Engineer: The target is the CARD domain-containing protein from Euacanthomorphacea.

Target sequence: MAMYKLKSEQDRLCEWLSQDSSHIIKQCGDILSLNEFLEIQNQTCAPNKMQTLLKIIIQKGEETCQMFVDILRKNQEHYHQLQQFFNPTQCAESPTVAADSGSVVTTRRITGTKGKSLNITTDVSGSGSSQPGNIAGQVEQAHYIASGNSVICADNICNASIDGDINLSVTVNTSQVHSGRVNESLPSSQEPAVKMIRKHKDKLIACLMADCTFILNCVHTRDIITDREYQNLKDISQSEKTVINLLDLVMCKGQQSCTCLLEVLRESEVLKTYPQLRDIIKKTL

Starting binder: SSYYSGKLNLDDEDVKLVLKLLRRELRELKRLAKENESPEAFRLFREMRRNLKRLLKGGKPKDRKKFEKFFRKMMKIYDKYIPRFFKRLRRANQ

Predicted structure:
């Protein structure tokens, strides 16, 4: 059933279609009413537009869901990740992983197993002084990067019938590992908006600290940050620290939040408030 | 789908789609008004068609703001007076 498939893949579809939300919305012109189109466009950012589009399609019933699946099928060349939606049995594609000489990556694939319990244990032992590793090749294209004696467990378990427990344990024994460094959360998949904000972080801080209250209100109004996060940021007395913590928070929230922030920074009211922001925005998309 | 309170941040391609969808909605409104002999629906259709012609002619920023106001008026009237009308028509056209 098309409705069930859309519901089950809703988060992934939202992510994939957000890369060019305008295109897919236009392709849906024949299955949307005018009021529905305007409800979608009333959303502030591409991820929210796609969530709203999918919600509307699902609410309209199975026939509309099938029409939307047909639209997705015709647009696989525009959104190449839609091939995963239509060809799920070829989900043998692993995320690309890059690791330096001191780091460990596991990529076990366990398929078609049956039993009472499954135990996967990874023990990492290293010695001595760590030197910043030389990551060779095309590191910037990797989905996940392991550096500084870190461990990435990218194991897959598919089509397993386990009656008992699935136990995953990782033990790292290195004398110089700082828990703060190995606890850093990496965003999933390609995150061009996160990279863009990180690249221009110093310039954005210098620009936005001129009126940190204005940008805080902008991102809060658009639900990029929660009420609690907004209050915590307002309690910071130094404008520079406020902007630093805001940018770090948004980058930590991931690609969707960073995309929404970049769209806010392109708005005319924001550009009027921060005139130097225009130079930074001209270099982006 | 009844309440609409946000600003319309529409680029030029979005406006083209809005105009396409609005023309489609107006054709359907005219058809249903004729089939059900609804003078109120005919008056709404004529008012919206007149304003659509002005927006297609102009394309100026003032006309877009006026378009948004007329569109919101249209949706308010549509939501308030026509949902029972459309529900009845859908059942009759099976």
């Amino acid at each position: 059933m098309a409705m069930y498939k859309l519901k089950s893949e809703q988060d992934r579809l939202c992510e994939w279609l957000s890369q060019d939300s305008s295109h897919i919305i236009k392709q849906c012109g024949d299955i949307l009413s005018l009021n529905e189109f305007l409800e979608i466009q009333n959303q502030t950012c591409a991820p929210n537009k796609m969530q709203t589009l999918l919600k509307i399609i699902i609410q309209k019933g199975e026939e509309t869901c099938q029409m939307f699946v047909d639209i997705l099928r015709k647009n696989q060349e525009h959104y190449h990740q839609l091939q995963q939606f239509f060809n799920p049995t070829q989900c043998a594609e692993s995320p690309t992983v890059a690791a330096d000489s001191g780091s460990v990556v596991t990529t076990r694939r366990i398929t078609g197993t049956k039993g009472k319990s499954l135990n996967i244990t990874t023990d990492v032992s290293g010695s001595g002084s760590s030197q910043p590793g030389n990551i060779a090749g095309q590191v910037e294209q990797a989905h996940y990067i392991a550096s500084g004696n870190s461990v990435i467990c990218a194991d897959n378990i598919c089509n397993a019938s386990i009656d008992g427990d699935i136990n995953l344990s990782v033990t790292v024994n290195t004398s110089q590992v700082h828990s703060g460094r190995v606890n850093e959360s990496l965003p999933s998949s390609q995150e061009p908006a996160v990279k863009m904000i990180r690249k221009h972080k110093d310039k954005l801080i210098a620009c936005l600290m001129a009126d940190c209250t204005f940008i805080l209100n902008c991102v809060h109004t658009r639900d990029i940050i929660t009420d609690r996060e907004y209050q915590n940021l307002k309690d910071i007395s130094q404008s520079e620290k406020t902007v630093i913590n805001l940018l770090d928070l948004v980058m930590c929230k991931g690609q969707q939040s960073c995309t929404c922030l970049l769209e806010v920074l392109r708005e005319s009211e924001v550009l009027k408030t921060y005139p130097q922001l225009r130079d930074i925005i001209k270099k982006t998309l | 789908s009844s309440y609409y309170s946000g600003k319309l941040n529409l680029d030029d391609e979005d406006v083209k789609l809005v105009l396409k969808l609005l023309r489609r909605e107006l054709r359907e409104l005219k058809r249903l008004a004729k089939e059900n002999e609804s003078p109120e629906a005919f008056r709404l259709f004529r008012e919206m068609r007149r304003n659509l012609k002005r927006l297609l002619k102009g394309g100026k920023p003032k006309d877009r703001k006026k378009f948004e106001k007329f569109f919101r008026k249209m949706m308010k009237i549509y939501d308030k007076y026509i949902p029972r009308f459309f529900k009845r028509l859908r059942r009759a056209n099976q």

Analyst: Everything said here about structure or binding is a computed prediction; none of it has been measured.

Engineer: The first step is Glu13→Asp + Glu25→Ala. Is the predicted effect on affinity positive, negative or null?

Analyst: Both residues sit on the binder's helix 1. Glu13 lies against the target's Lys26, and Glu25 grazes Ser33 and Leu34. The predicted effect is negative, and large, so the starting design remains the current lead. The model can't settle on a reliable placement for this version, so its contacts can't be read. Asp keeps the charge but is shorter, and Ala drops the charge at 25; either could contribute, and the pair can't be separated.

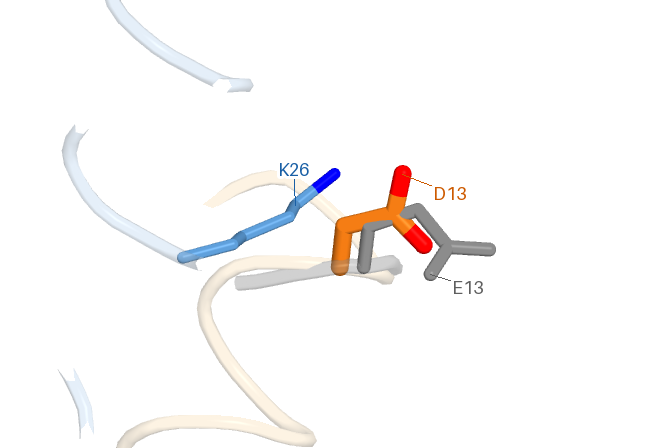
Glu13→Asp, with the old side chain in gray, the new one in orange and the target's Lys26 in blue, the variant laid onto the earlier design's pose. Dashes in these pictures mark polar contacts in a single prediction; the discussion ignores those that don't recur across predictions.

Engineer: Next, Glu25→Asp + Gly58→Leu. Does this version improve predicted binding?

Analyst: Glu25 has only that light touch on the target's Ser33 and Leu34, and Gly58, on helix 2, has no lasting contact. Yes, predicted binding improves, and this becomes the current lead. The contacts don't show why: Asp25 still only brushes Leu34, Leu58 touches nothing, and the binder even loses Leu10's packing on Gln41 and Arg24's salt bridge with Asp30. One possibility is that Leu suits a helix better than Gly does, steadying the binder itself.

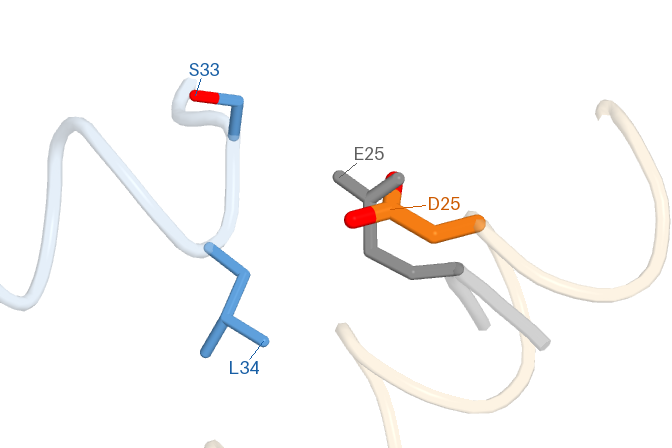
Glu25→Asp beside the target's Ser33 and Leu34.

Engineer: Now Ser1→Asn + Asp79→His. Is it a predicted upgrade?

Analyst: Ser1, in the leading loop, makes no steady contact, while Asp79, on helix 3, lightly touches the target's Asn35. It's more of a sidegrade by prediction, so the current lead stays. Asn1 is as idle as Ser1, and His79 touches Asn35 no more firmly than Asp did. With so little contact at either site, a flat result is unsurprising.

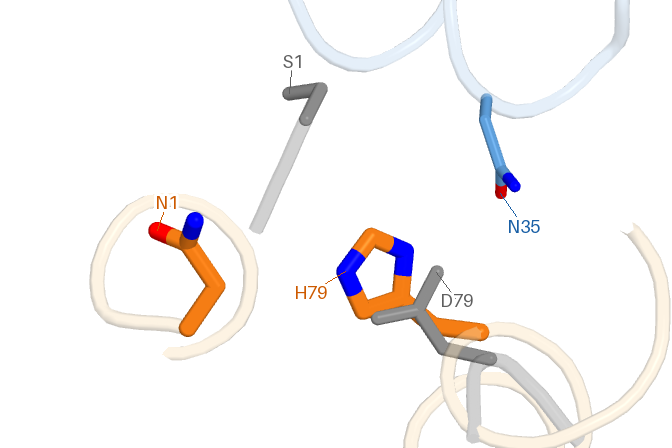
Asp79→His and Ser1→Asn near the target's Asn35, with the old binder laid onto the new pose.

Engineer: The next step is a single substitution, Gly6→Arg. What is the predicted effect on affinity?

Analyst: Gly6 is in the loop before helix 1 and has no steady target contact. The predicted effect is positive, and Arg6 joins the current lead. Arg6 makes no lasting contact either, but the binder shifts. Leu10 regains its packing on Gln41, Glu47 settles on Asn35 and Asn51 on Leu34, while Phe71 and Met75 let go of Leu38 and Leu34. The benefit seems to be indirect, through the new placement.

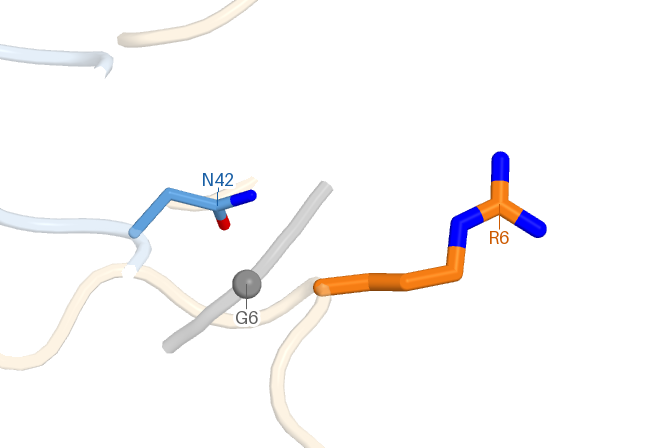
Gly6→Arg near the target's Asn42.

Engineer: Asn51→Leu, alone. Has predicted binding improved?

Analyst: Asn51, on helix 2, packs against the target's Leu34, Asn35 and Leu38. No, predicted binding is on a par, and the current lead keeps Asn51. Leu51 loses all three contacts as the pose shifts. Leu10, Glu47 and Leu55 also lose contacts, while Tyr3 and Asp14 gain hydrogen bonds to Asn35 and Gln41, and Arg6 packs on Asn42. The gains and losses appear to offset each other.

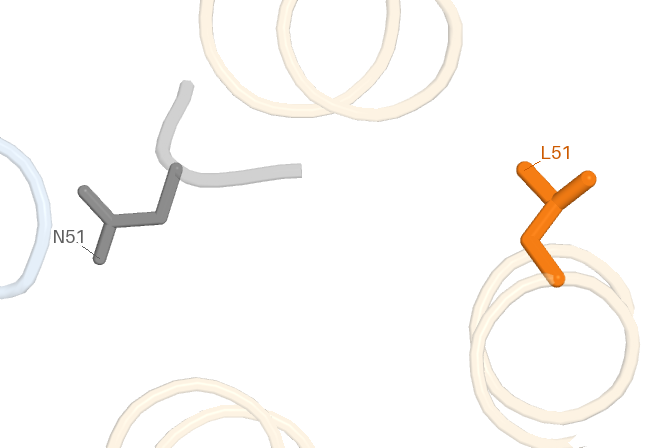
Asn51→Leu, with the old binder laid onto the new pose and no target residue close enough to be drawn.

Engineer: Then Leu10→Ala + Glu13→Arg. Would the model call that an upgrade?

Analyst: Leu10, in the loop, packs on the target's Gln41, and Glu13 forms a salt bridge with Lys26. No, it's a large predicted downgrade, and the current lead stands. Ala10 no longer reaches the target, and Arg13 puts a positive charge beside Lys26. Asp14 turns to pair with Lys26 but leaves Phe37. Lost bulk and like charges both look unfavorable, though their shares are unknown.

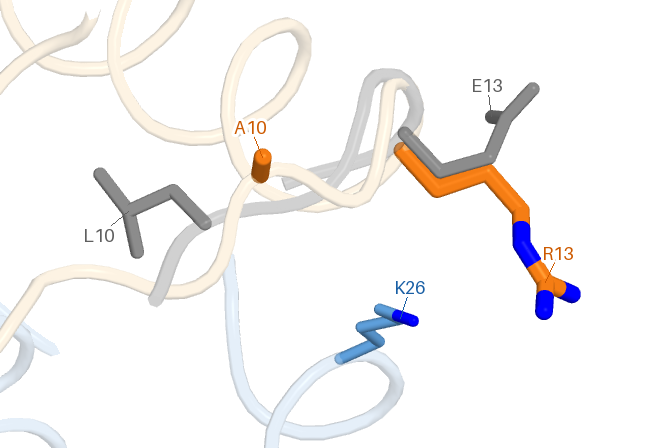
Glu13→Arg and Leu10→Ala near the target's Lys26, with the old binder laid onto the new pose.

Engineer: Asp25→Asn, by itself. Positive, negative or null?

Analyst: Asp25 only brushes the target's Leu34. The predicted effect on affinity is negative, so Asp25 stays in the current lead. Asn25 brushes Leu34 just as lightly, but the binder as a whole sits differently. The side chains are similar in size, so the lost negative charge is the likeliest cause, although the contacts don't show what that charge does.

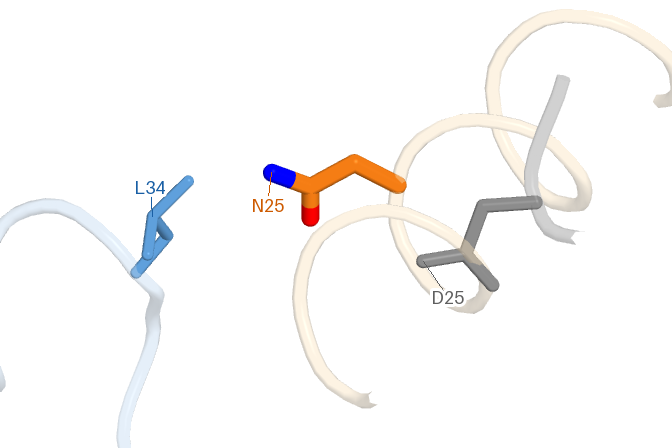
Asp25→Asn beside the target's Leu34, with the old binder laid onto the new pose.

Engineer: Leu10→Val + Arg54→Asn. How does it compare with the current lead?

Analyst: Leu10 packs on the target's Gln41, and Arg54, on helix 2, hydrogen-bonds to Asn42. Predicted binding declines, and the current lead is unchanged. Neither new residue keeps a steady contact, and Asn51 loses Asn35 as the pose shifts. Both replacements are smaller, which may be why they fall short.

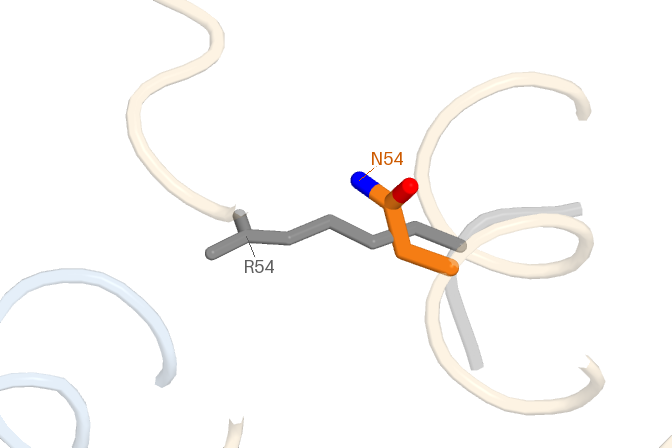
Arg54→Asn, with the old binder laid onto the new pose and no target residue close enough to be drawn.

Engineer: Ser5→Met + Asp14→Glu. Is this a predicted upgrade?

Analyst: Ser5, in the loop, has no steady contact, and Asp14, on helix 1, packs on the target's Phe37. Yes, a predicted upgrade, and both substitutions enter the current lead. Met5 still touches nothing lasting. Glu14 keeps Phe37, adds packing on Lys26 and hydrogen-bonds to Ser22, and Glu13 also packs on Lys26. A longer acid probably reaches more of this positively charged patch, though Met5's share is untested.

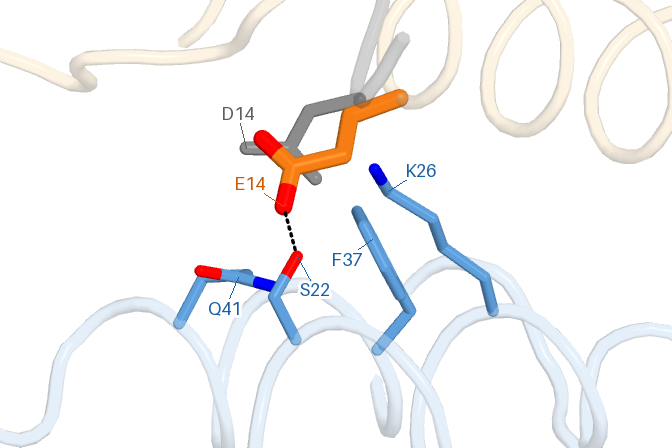
Asp14→Glu among the target's Ser22, Lys26, Phe37 and Gln41.

Engineer: Back to position 25, with Asp25→Pro. What effect on affinity is predicted?

Analyst: Asp25 still makes only slight contact with the target's Leu34. The predicted effect is negative, and large; Asp25 is retained. Pro25 loses even that touch. Leu21, Met75 and Tyr78 pick up Phe37, Leu38 and Asn35, but Asn51 loses Leu34 and Leu38. Proline tends to break helices, so damage to helix 1 is the likely cause.

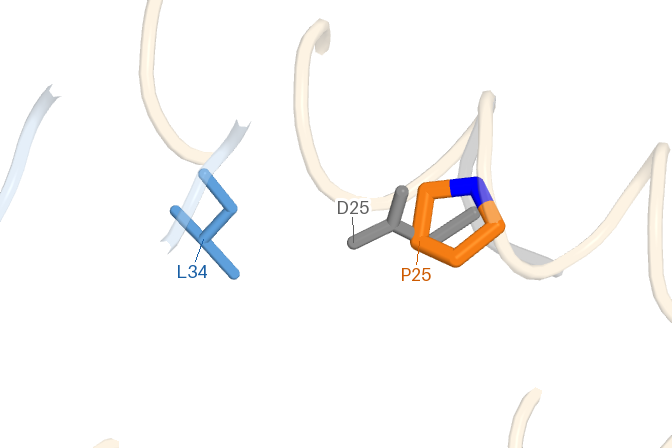
Asp25→Pro beside the target's Leu34.

Engineer: Leu21→Ile + Lys80→Arg. Better or worse than the current lead?

Analyst: Leu21, on helix 1, packs on the target's Leu34, while Lys80, on helix 3, has no steady contact. Predicted binding is worse, so neither is kept. Ile21 still packs on Leu34 and Arg80 stays clear of the target. Arg24 gains hydrogen bonds to the backbone of Gly29 and Asp30, and Arg54 packs on Leu38, but Glu14 loses its bond to Ser22. That loss may matter; the contacts don't settle it.

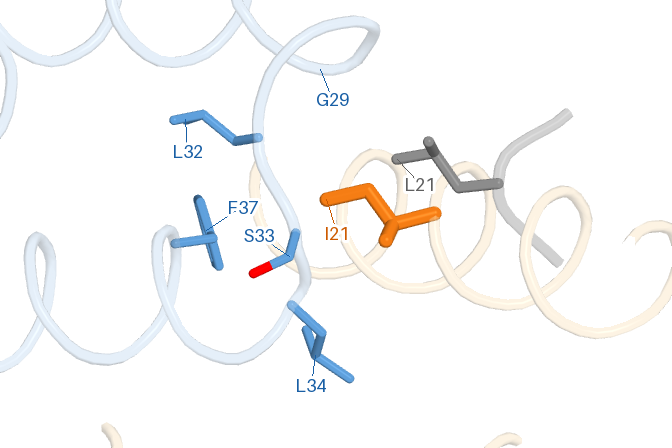
Leu21→Ile among the target's Gly29, Leu32, Ser33, Leu34 and Phe37.

Engineer: Lys20→Arg + Leu55→Met. An upgrade, by prediction?

Analyst: Lys20, on helix 1, forms a salt bridge with the target's Asp30, and Leu55, on helix 2, packs on Leu38. No, a large predicted downgrade; the current lead holds. Arg20 keeps the salt bridge, and Arg24 gains a hydrogen bond to Asp30's backbone. Met55 loses Leu38, however, and Asn51 loses Leu34 and Leu38. The lost packing on the target's leucines is the likelier problem, but Arg20 isn't cleared.

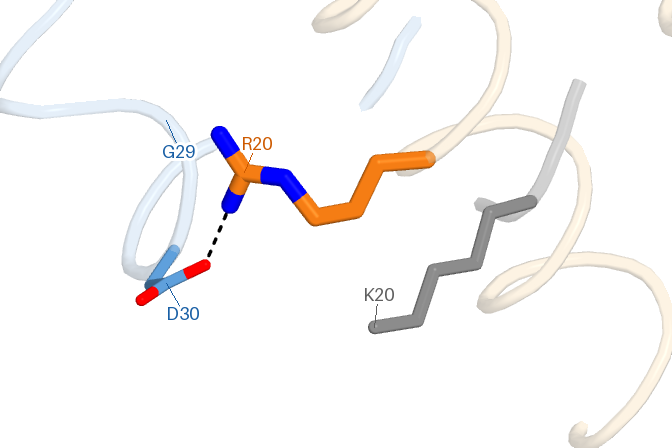
Lys20→Arg near the target's Gly29 and Asp30, with the old binder laid onto the new pose.

Engineer: Asp11→Thr + Val18→Tyr. Is the predicted effect positive, negative or null?

Analyst: Asp11, in the loop, forms a salt bridge with the target's Lys26, and Val18, on helix 1, packs on Leu34 and Phe37. The predicted effect is strongly negative, and the current lead stays. No trustworthy placement emerges, so there are no new contacts to interpret. Thr can't supply Asp's charge, and Tyr is much bulkier than Val; either may be to blame.

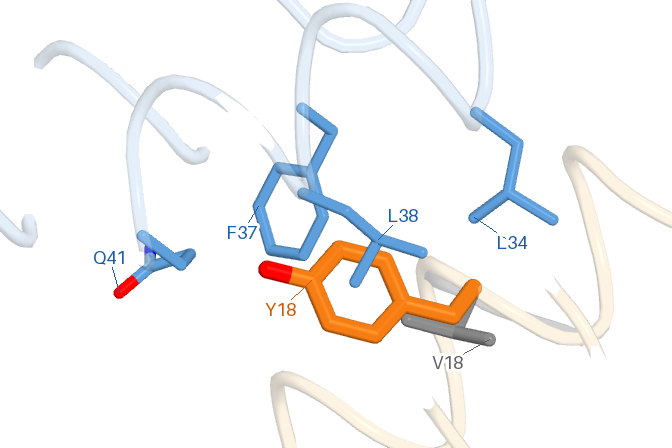
Val18→Tyr among the target's Leu34, Phe37, Leu38 and Gln41, the variant laid onto the earlier design's pose.

Engineer: Arg54→Glu + Glu68→Gln. Does predicted binding improve?

Analyst: Arg54 now only skims the target's Leu38 and Asn42, and Glu68, on helix 3, has no steady contact. Yes, predicted binding improves, and this version becomes the current lead. Glu54 hydrogen-bonds to Asn42 and forms a salt bridge with Arg228, while Gln68 remains uninvolved. Replacing a positive charge with a negative one near Arg228 is a plausible reason.

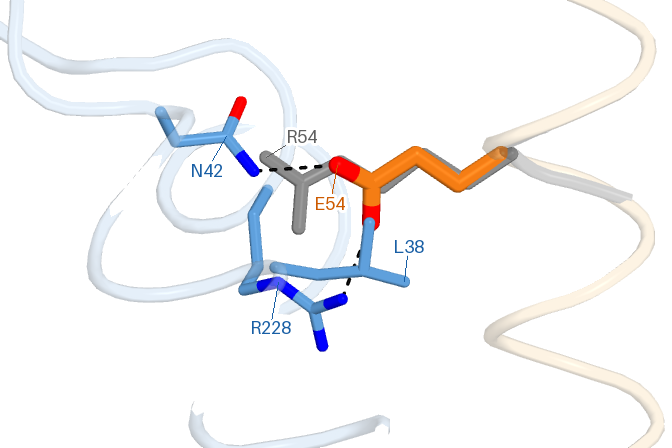
Arg54→Glu near the target's Leu38, Asn42 and Arg228, with the old binder laid onto the new pose.

Engineer: Glu14→Lys + Lys20→Arg. Upgrade, downgrade or sidegrade?

Analyst: Glu14 hydrogen-bonds to the target's Ser22 and packs on Lys26 and Phe37; Lys20 pairs with Asp30. It's a large predicted downgrade, and the current lead keeps both residues. Contacts don't dwindle: Lys14 bonds to Ser22 and Gln41 and packs on both, as well as on Lys26 and Phe37, and Arg20 still pairs with Asp30. Lys14 does bring a positive charge up to Lys26, which probably hurts.

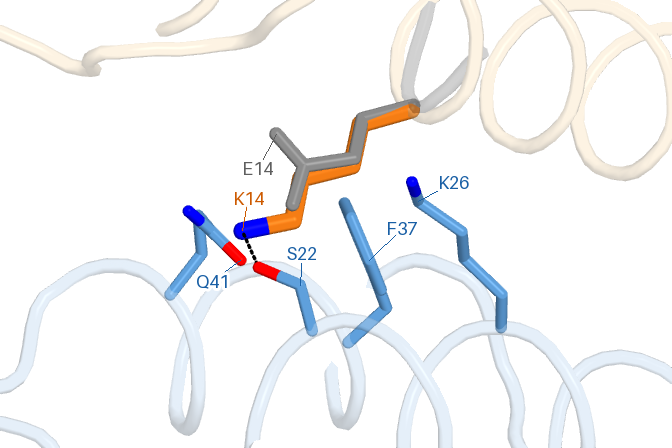
Glu14→Lys among the target's Ser22, Lys26, Phe37 and Gln41, with the old binder laid onto the new pose.

Engineer: Leu21→Ile + Leu22→Ala. How does predicted binding compare?

Analyst: Both leucines, on helix 1, pack on the target's Leu34. Predicted binding declines, and the current lead is kept. Ile21 packs on Ser33, Leu34 and Phe37, but Ala22 barely meets Leu34, and Leu10 loses Phe37. Leu17 gains Lys26, and Arg24 gains Gly29's backbone. Ala's small size probably leaves Leu34 poorly covered.

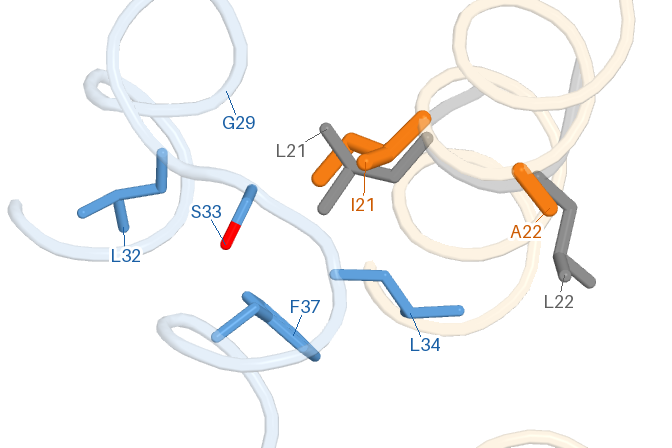
Leu21→Ile and Leu22→Ala among the target's Gly29, Leu32, Ser33, Leu34 and Phe37, with the old binder laid onto the new pose.

Engineer: Which design finishes best?

Analyst: The one carrying Ser5→Met, Gly6→Arg, Asp14→Glu, Glu25→Asp, Arg54→Glu, Gly58→Leu and Glu68→Gln. Its predicted gain over the start is large.

Final binder: SSYYMRKLNLDDEEVKLVLKLLRRDLRELKRLAKENESPEAFRLFREMRRNLKELLKLGKPKDRKKFQKFFRKMMKIYDKYIPRFFKRLRRANQ

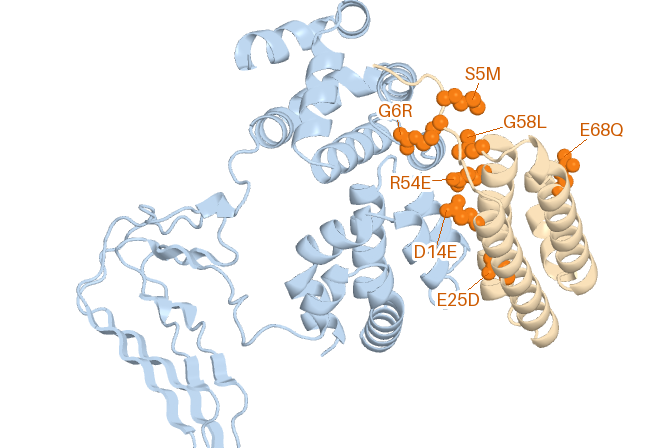
The whole final complex, with the target in pale blue, the binder in pale orange and the side chains that differ from the start as orange spheres.

Engineer: So what does this target want from a binder?

Analyst: The predictions favor a greasy strip flanked by matched charges. Leu10, Val18, Leu21, Leu22 and Leu55 cover the target's Leu34, Phe37, Leu38 and Gln41. Every version that changes one of them is predicted to do worse, though always alongside another substitution, so no single position is proven critical.

Around the target's Lys26, acids are favored at 11, 13 and 14, with Glu preferred to Asp at 14 in a paired step. Both versions placing a positive charge at 13 or 14 fall far behind. Glu54 suits Arg228 and Asn42, while Lys20 and Lys57 answer Asp30 and Asp227. Arg20 keeps its salt bridge, yet both versions containing it do much worse, so Lys is the safer choice.

Contact isn't everything. Arg6 helps on its own before it shows any steady contact, and in the final model it hydrogen-bonds to Asn42's backbone. Asp25 hardly touches the target, yet Asn and especially Pro are each predicted to hurt there. Asn51 tolerates Leu without gain. What to avoid, then, is positive charge near Lys26, trimmed leucines along the strip, and proline within helix 1.